# Nanobody mutations against a DUF4387 protein

The target is a DUF4387 domain-containing protein from the Terrabacteria group.

Target sequence: MNTIEQTVKYIRSKNAGPFWLTIDAFCNSAEDTRKVADAFEREREFIAHTYKVKPEDILVFCLNDIQVAKVSFPRVPIEGSRDERDMHGGQQYVSLLDILC

Starting nanobody, numbered sequentially like the target: QVQLQESGGGSVQAGGSLKLSCAASGRIRRVHSIGWFRQAPGQDREFVATIFLSGLTNYADSVKGRFTISRDNAKNTGYLQMNSLKPEDTAVYYCAATVTLEDDPNELHFYWGQGTQVTVSS

Here is the predicted structure of the unmutated complex.
């Protein structure tokens, strides 16, 4: 059993319009794509807790034809106090790398 | 394709109220979020409010306590109730919606409205 980091070819975070973030996992096969998408679905509650969103607002997509598993969720705005360790812009996927698939 | 029909703008005196509506139509599988930005002349477009399918909401600090966003999922429509309006709220308000489509259900699609003028006179 491998982590997402060990399974994917490439993983990225991107803004999906003004209110959403998408994490794309580019995989090496259709089989790996399904494994990663299933892992995103299994870990829905973990992802909701991590990104401070509701589980029902998390969307998981499995695009076998292009070997991409996607998870999309609301982008939580930064309010109030400054987070000096705000490395989460383009690196939001880091919290998902250790998920087993 | 998807169209956003905006309504509810206009002119009011300071302290007044307006309610904006944004109805999404087309071959929509699901409306996942509806929100507003606004833009005053000579300024950058700024975030106002958003509501997600779960009912989760976010507001800009400048409107908290005065504006309330809501949605009617059966009508794919969002509403922005704007109370205690100030001259500083004068702007064109742009609706934004995030959807999945019936014929493309595995991708998020984003649409902007044409904008609705809100004018608050002192």
């Amino acid at each position: 059993m491998n982590t997402i980091e060990q399974t994917v070819k490439y993983i990225r975070s991107k803004n999906a319009g003004p209110f959403w973030l998408t994490i794309d996992a580019f995989c090496n096969s259709a089989e790996d794509t399904r494994k990663v998408a299933d892992a995103f679905e299994r870990e829905r509650e973990f992802i909701a807790h991590t990104y401070k969103v509701k589980p029902e607002d998390i969307l998981v997509f499995c695009l076998n034809d292009i070997q991409v598993a996607k998870v999309s969720f609301p982008r939580v705005p930064i309010e109030g106090s400054r987070d000096e360790r705000d490395m989460h812009g383009g690196q939001q996927y880091v919290s998902l790398l250790d998920i087993l698939c | 394709q998807v169209q956003l029909q905006e309504s509810g703008g206009g002119s009011v005196q300071a302290g007044g109220s307006l309610k904006l509506s944004c109805a999404a139509s087309g071959r929509i599988r699901r409306v996942h979020s509806i929100g507003w930005f606004r833009q005053a002349p000579g300024q950058d477009r700024e975030f106002v409010a958003t509501i997600f399918l779960s009912g989760l909401t976010n507001y800009a600090d400048s409107v908290k306590g005065r504006f309330t966003i809501s949605r009617d999922n059966a009508k794919n429509t969002g509403y922005l109730q704007m109370n205690s309006l100030k001259p500083e709220d004068t702007a064109v308000y742009y609706c934004a919606a995030t959807v999945t489509l019936e014929d493309d259900p595995n991708e998020l699609h984003f649409y902007w409205g044409q904008g609705t003028q809100v004018t608050v006179s002192s």

Every structure and binding effect here is predicted from modelled interfaces, not measured.

## G35R and T98V

Does the binder attach better after G35R and T98V?

Prediction: No, far less well. The binder's G35 grazes target F19, and its T98 rests against target W20. The mutant has no reliable pose. Arginine may crowd a space suited to glycine, but we cannot separate the mutations. The start remains our working design.

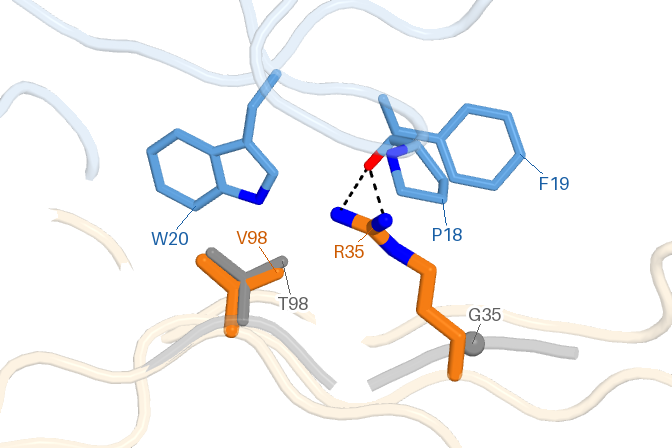
G35R and T98V by target P18, F19 and W20, with old side chains gray, new ones orange and target residues blue. The close-ups each come from a single predicted structure, whose polar contacts are dashed; the text follows the consensus of the predictions, so the two can differ.

## L53G and S54D

True or false: L53G with S54D costs binding.

Prediction: True, heavily. In the binder's CDR2, S54 hydrogen-bonds to target D57, whereas aspartate sets a negative charge beside it, probably causing repulsion. Glycine also loses L53's faint touch on that residue.

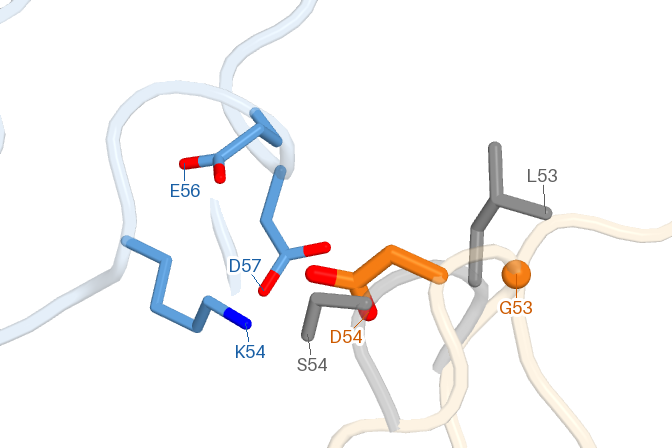
L53G and S54D near target K54, E56 and D57.

## L53V and L108F

Do L53V and L108F strengthen binding?

Prediction: No, they weaken it. Valine stays peripheral. In CDR3, phenylalanine keeps L108's contacts with target W20 and L59 and adds target S72, but binder E107 loses its salt bridge to target K70. The ring may fit less comfortably.

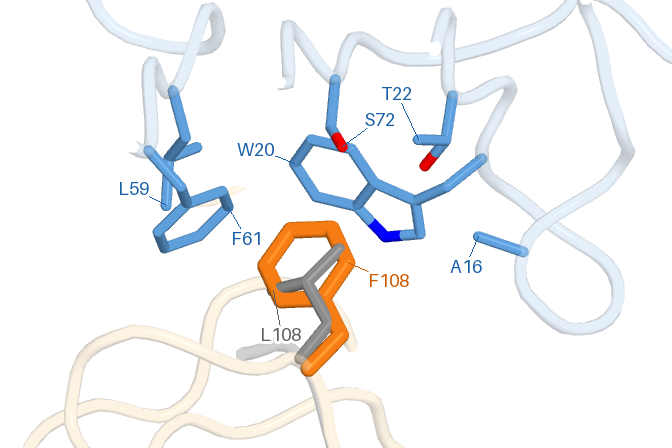
L108F near target W20, L59 and S72.

## L53Y

What is L53Y likely to do to binding?

Prediction: Likely nothing. Tyrosine, like leucine, only brushes target D57, so its extra surface seems to go unused. We keep leucine.

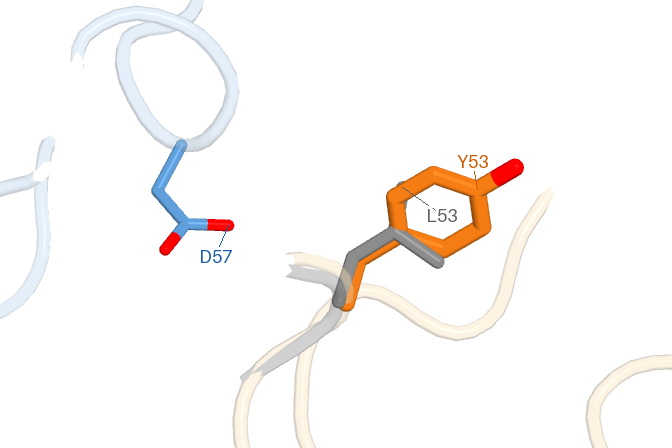
L53Y beside target D57.

## S33W and L108Q

Would S33W with L108Q attach the binder more firmly?

Prediction: No, less firmly. In CDR1, tryptophan reaches target F19 but forfeits S33's hydrogen bond to target W20. Glutamine hydrogen-bonds to target S72 but no longer presses on W20. The pose shifts, perhaps to accommodate the bulky tryptophan.

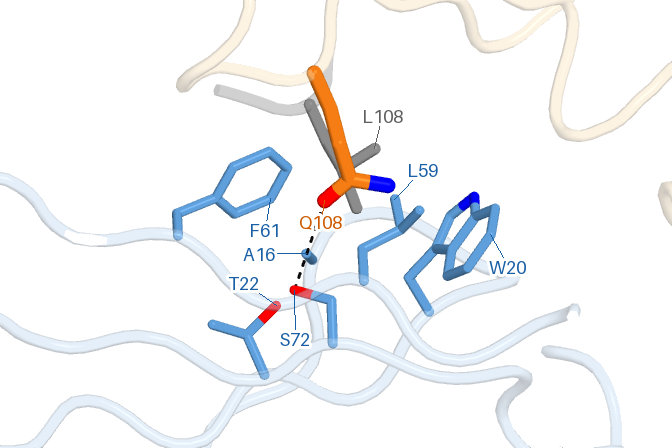
L108Q near target W20, L59, F61 and S72.

## S54Y

True or false: S54Y sacrifices binding.

Prediction: False; binding is retained. Tyrosine gives up serine's hydrogen bonds to target D57 and lies against target E56, while binder L56 gains target P74. New packing may offset the loss. With no net gain, serine stays.

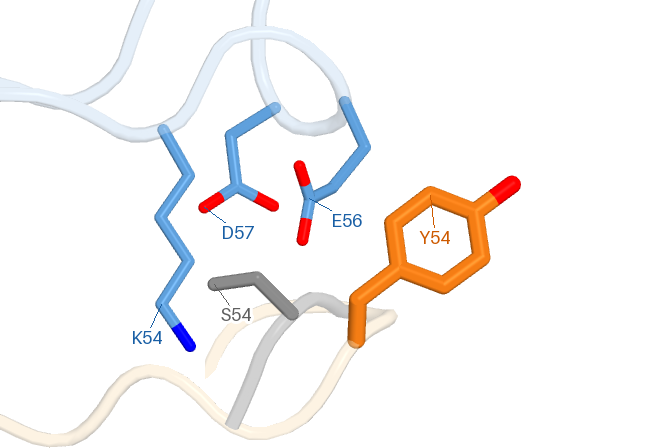
S54Y near target K54, E56 and D57.

## F52R and S54Y

Does binding rise with F52R and S54Y?

Prediction: No, it falls sharply. Y54 again meets target E56, and since it was harmless alone, suspicion falls on F52R. The binder's F52 nestles against target F19, W20 and P74. Arginine keeps P74 and forms a salt bridge with target D57, apparently poor compensation for leaving the aromatic rings.

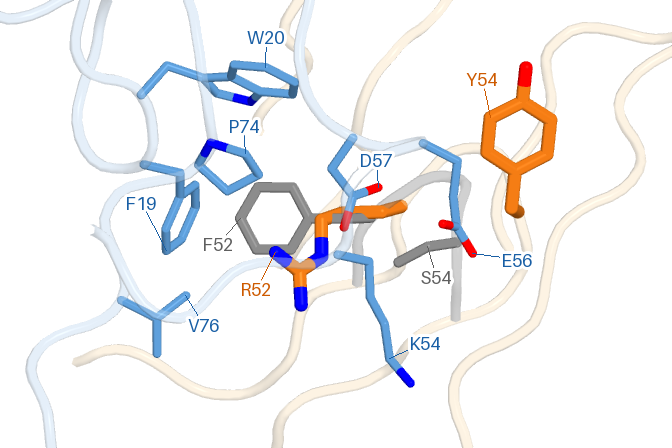
F52R and S54Y near target F19, W20, E56, D57 and P74.

## S54K and F110R

What should we expect from S54K with F110R?

Prediction: Much weaker binding. The binder's S54 bonds to target D57 and its F110 lies on target G17. With long, positive side chains at both positions, no dependable pose emerges, so contacts cannot tell us which is responsible.

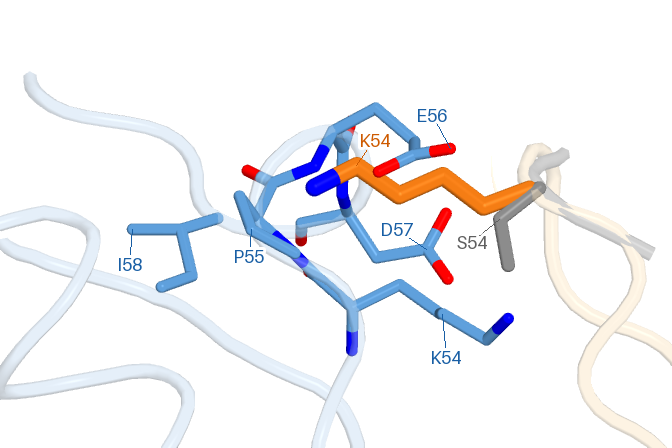
S54K laid onto the earlier design's pose, near target K54, E56 and D57.

## L53R and N58Y

Can you say whether L53R and N58Y improve attachment?

Prediction: Yes, they do. Arginine, like leucine, merely grazes target D57. The binder's N58 has no consistent partner, whereas tyrosine reaches target V76. That nonpolar contact is a plausible cause, though neither mutation is tested alone. This mutant becomes the working design.

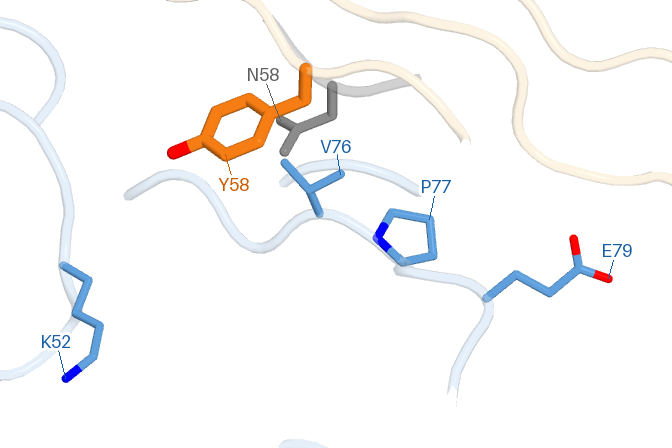
N58Y near target V76, P77 and E79.

## F110K

True or false: F110K loses binding.

Prediction: True. In CDR3, both phenylalanine and lysine lie against target G17 and P18, so the contacts do not explain the drop. Positive charge may be unwelcome here.

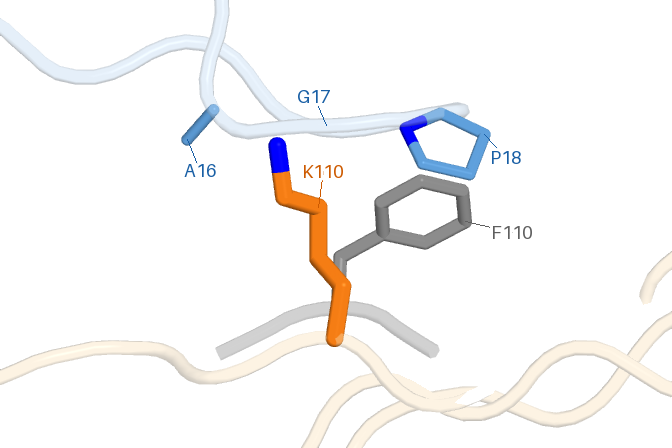
F110K beside target A16, G17 and P18.

## S33A and T98S

Does the binder hold on better with S33A and T98S?

Prediction: Yes, binding goes up. Alanine gives up the hydrogen bond to target W20 but touches both F19 and W20, and the binder's new S98 supplies that bond instead. The pose shifts, bringing binder Y58 onto target P74 and R75. Smaller side chains may let the surfaces settle together. Both mutations join the working design.

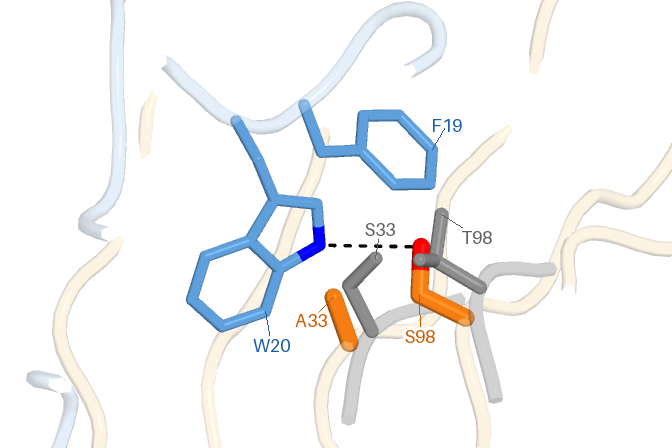
S33A and T98S against target F19 and W20.

## A33N and T50N

What are A33N and T50N likely to do?

Prediction: Likely diminish binding. N33 hydrogen-bonds to target W20, and both asparagines still touch target F19, but binder L56 and Y58 lose target P74. Polar amides may be poor neighbours for a phenyl ring.

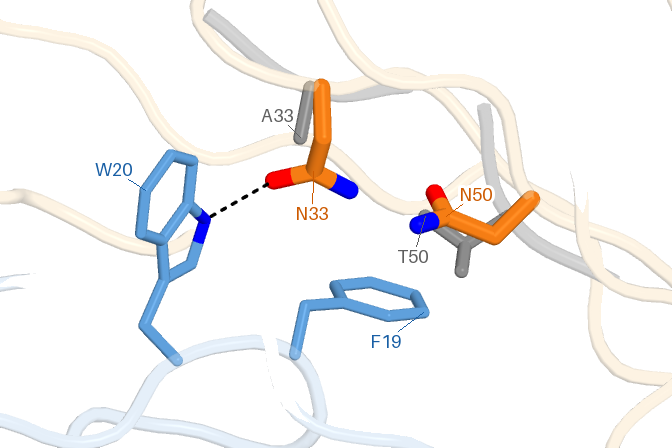
A33N and T50N against target F19 and W20.

## R53Y and S54H

Is attachment better after R53Y and S54H?

Prediction: No, it is worse. Tyrosine loses arginine's light contact with target D57, and histidine trades serine's hydrogen bonds there for contact with target E56. S54Y made a similar trade harmlessly, so those bonds are unlikely to be the whole explanation.

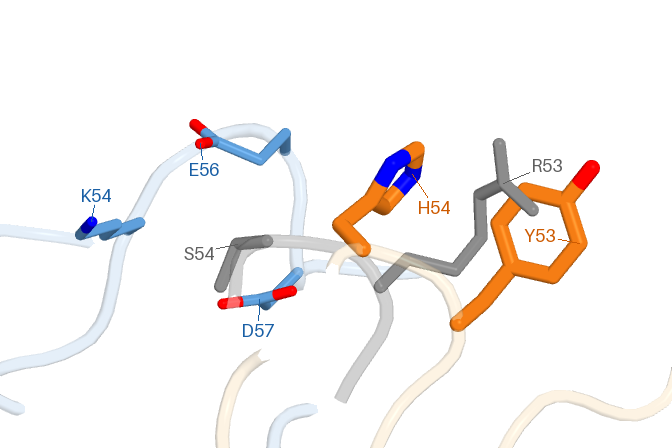
R53Y and S54H near target K54, E56 and D57.

## N106D

True or false: N106D gives up binding.

Prediction: False; binding holds about level. Both side chains at this CDR3 position rest on target L63, suggesting that charge matters little here. Asparagine stays.

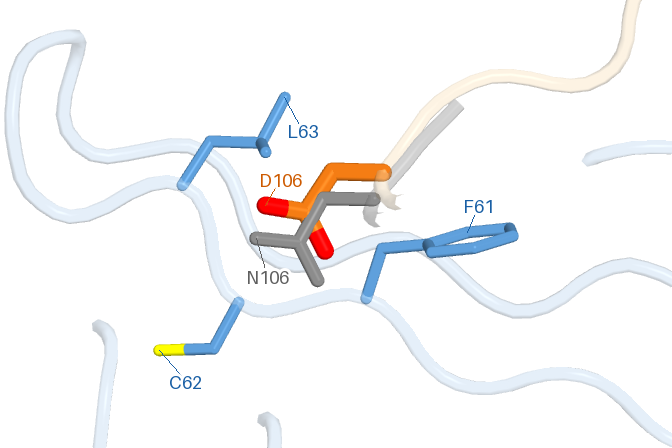
N106D near target F61 and L63.

## R53Y and N106L

Do R53Y and N106L make binding stronger?

Prediction: No, it stays about the same. Y53 makes a backbone hydrogen bond to target D57, and leucine adds target F61 to the L63 contact. Extra contacts need not bring a gain, and we keep neither mutation.

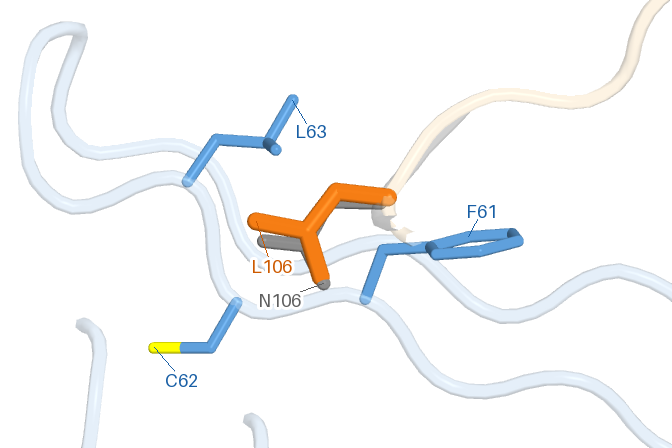
N106L near target F61 and L63.

## T50I and A97V

How is binding likely to respond to T50I and A97V?

Prediction: It likely declines. Isoleucine keeps target F19 and adds target V76, but valine loses A97's faint touch on F19, and binder A33 also leaves that ring. The added bulk may disturb a close fit.

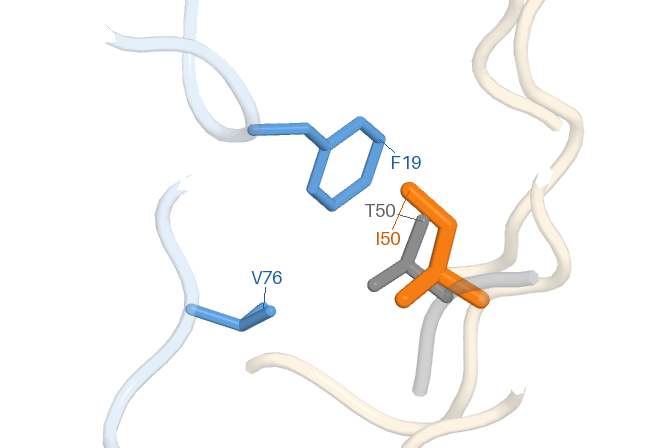
T50I near target F19 and V76.

## F110D

Would the binder attach better with F110D?

Prediction: Yes, it would. Phenylalanine now lies on target P18 and F19, while aspartate only skims the target from A16 to W20. Meanwhile binder S98 gains F19 and binder W112 gains P18. A shorter side chain may make room for them, and since lysine hurt here, negative charge may help. D110 enters the working design.

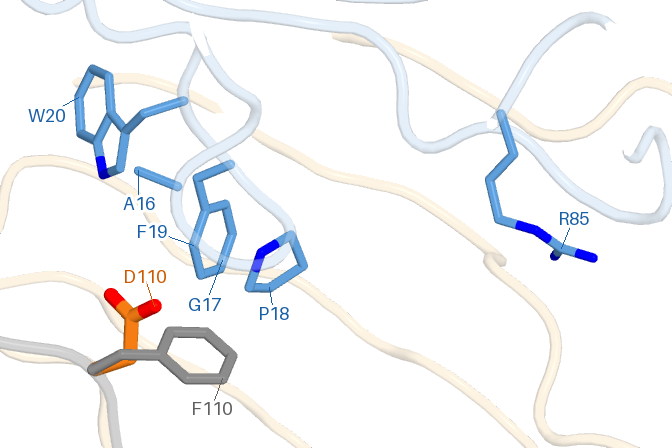
F110D near target G17, P18, F19 and R85.

## E107D

True or false: E107D weakens binding.

Prediction: False; little changes. In this pose, either acid in the binder's CDR3 scarcely reaches target F61, so shortening it seems immaterial. Glutamate stays.

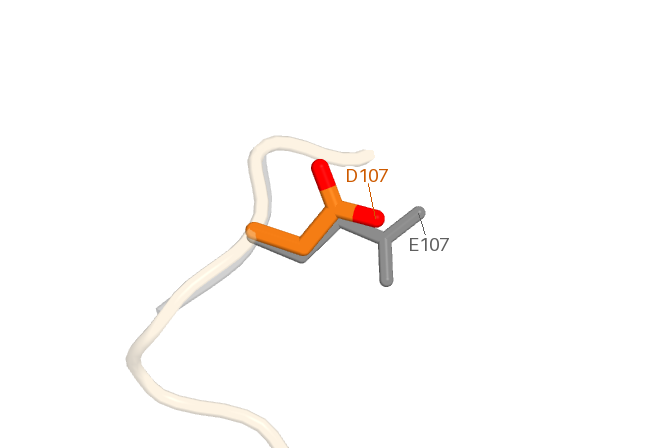
E107D, with no target residue close enough to be drawn.

## Y58M and D110F

Does binding improve with Y58M and D110F?

Prediction: No, it drops steeply. Methionine keeps target R75 and V76 but loses tyrosine's contact with P74. Phenylalanine returns to target P18 and F19, and binder S98 loses F19. Undoing a helpful mutation probably explains part of the fall, and losing the tyrosine ring may add to it. Neither is kept.

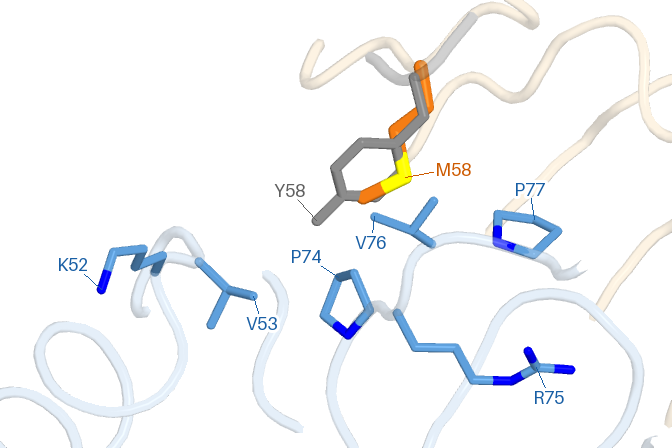
Y58M near target P74, R75 and V76.

## What this target wants

The best design carries S33A, L53R, N58Y, T98S and F110D. Its interface is modelled with confidence, and it is predicted to bind far better than the start.

Final sequence: QVQLQESGGGSVQAGGSLKLSCAASGRIRRVHAIGWFRQAPGQDREFVATIFRSGLTYYADSVKGRFTISRDNAKNTGYLQMNSLKPEDTAVYYCAASVTLEDDPNELHDYWGQGTQVTVSS

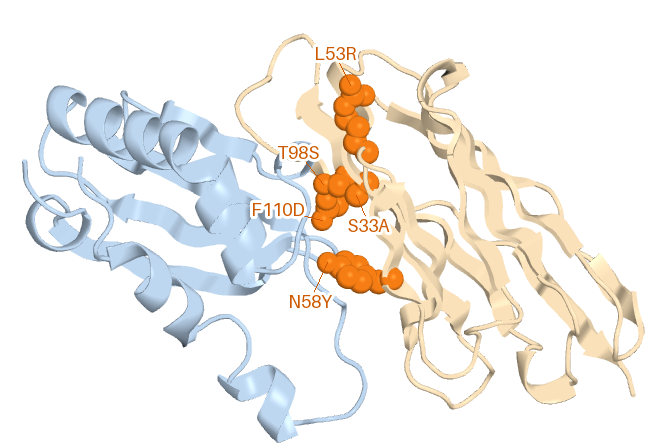
The final complex, target pale blue and binder pale orange, with side chains that differ from the start as orange spheres.

The predictions favor a close fit around target F19 and W20. On the binder, that means an aromatic F52, a hydrophobic L108, and small residues at 33, 50 and 98, with S98 hydrogen-bonding to W20. They also favor tyrosine at binder position 58, along target P74 to V76, and aspartate over phenylalanine or lysine at 110. Binder S54 pairs with target D57, though tyrosine is tolerated there, and binder positions 53, 106 and 107 accept some variety.

The predictions discourage arginine at binder position 52 and positive charge at 110. From paired mutations, they warn more tentatively against charge at 54, replacing L108, and added bulk at 33, 35, 50 or 97, around target F19.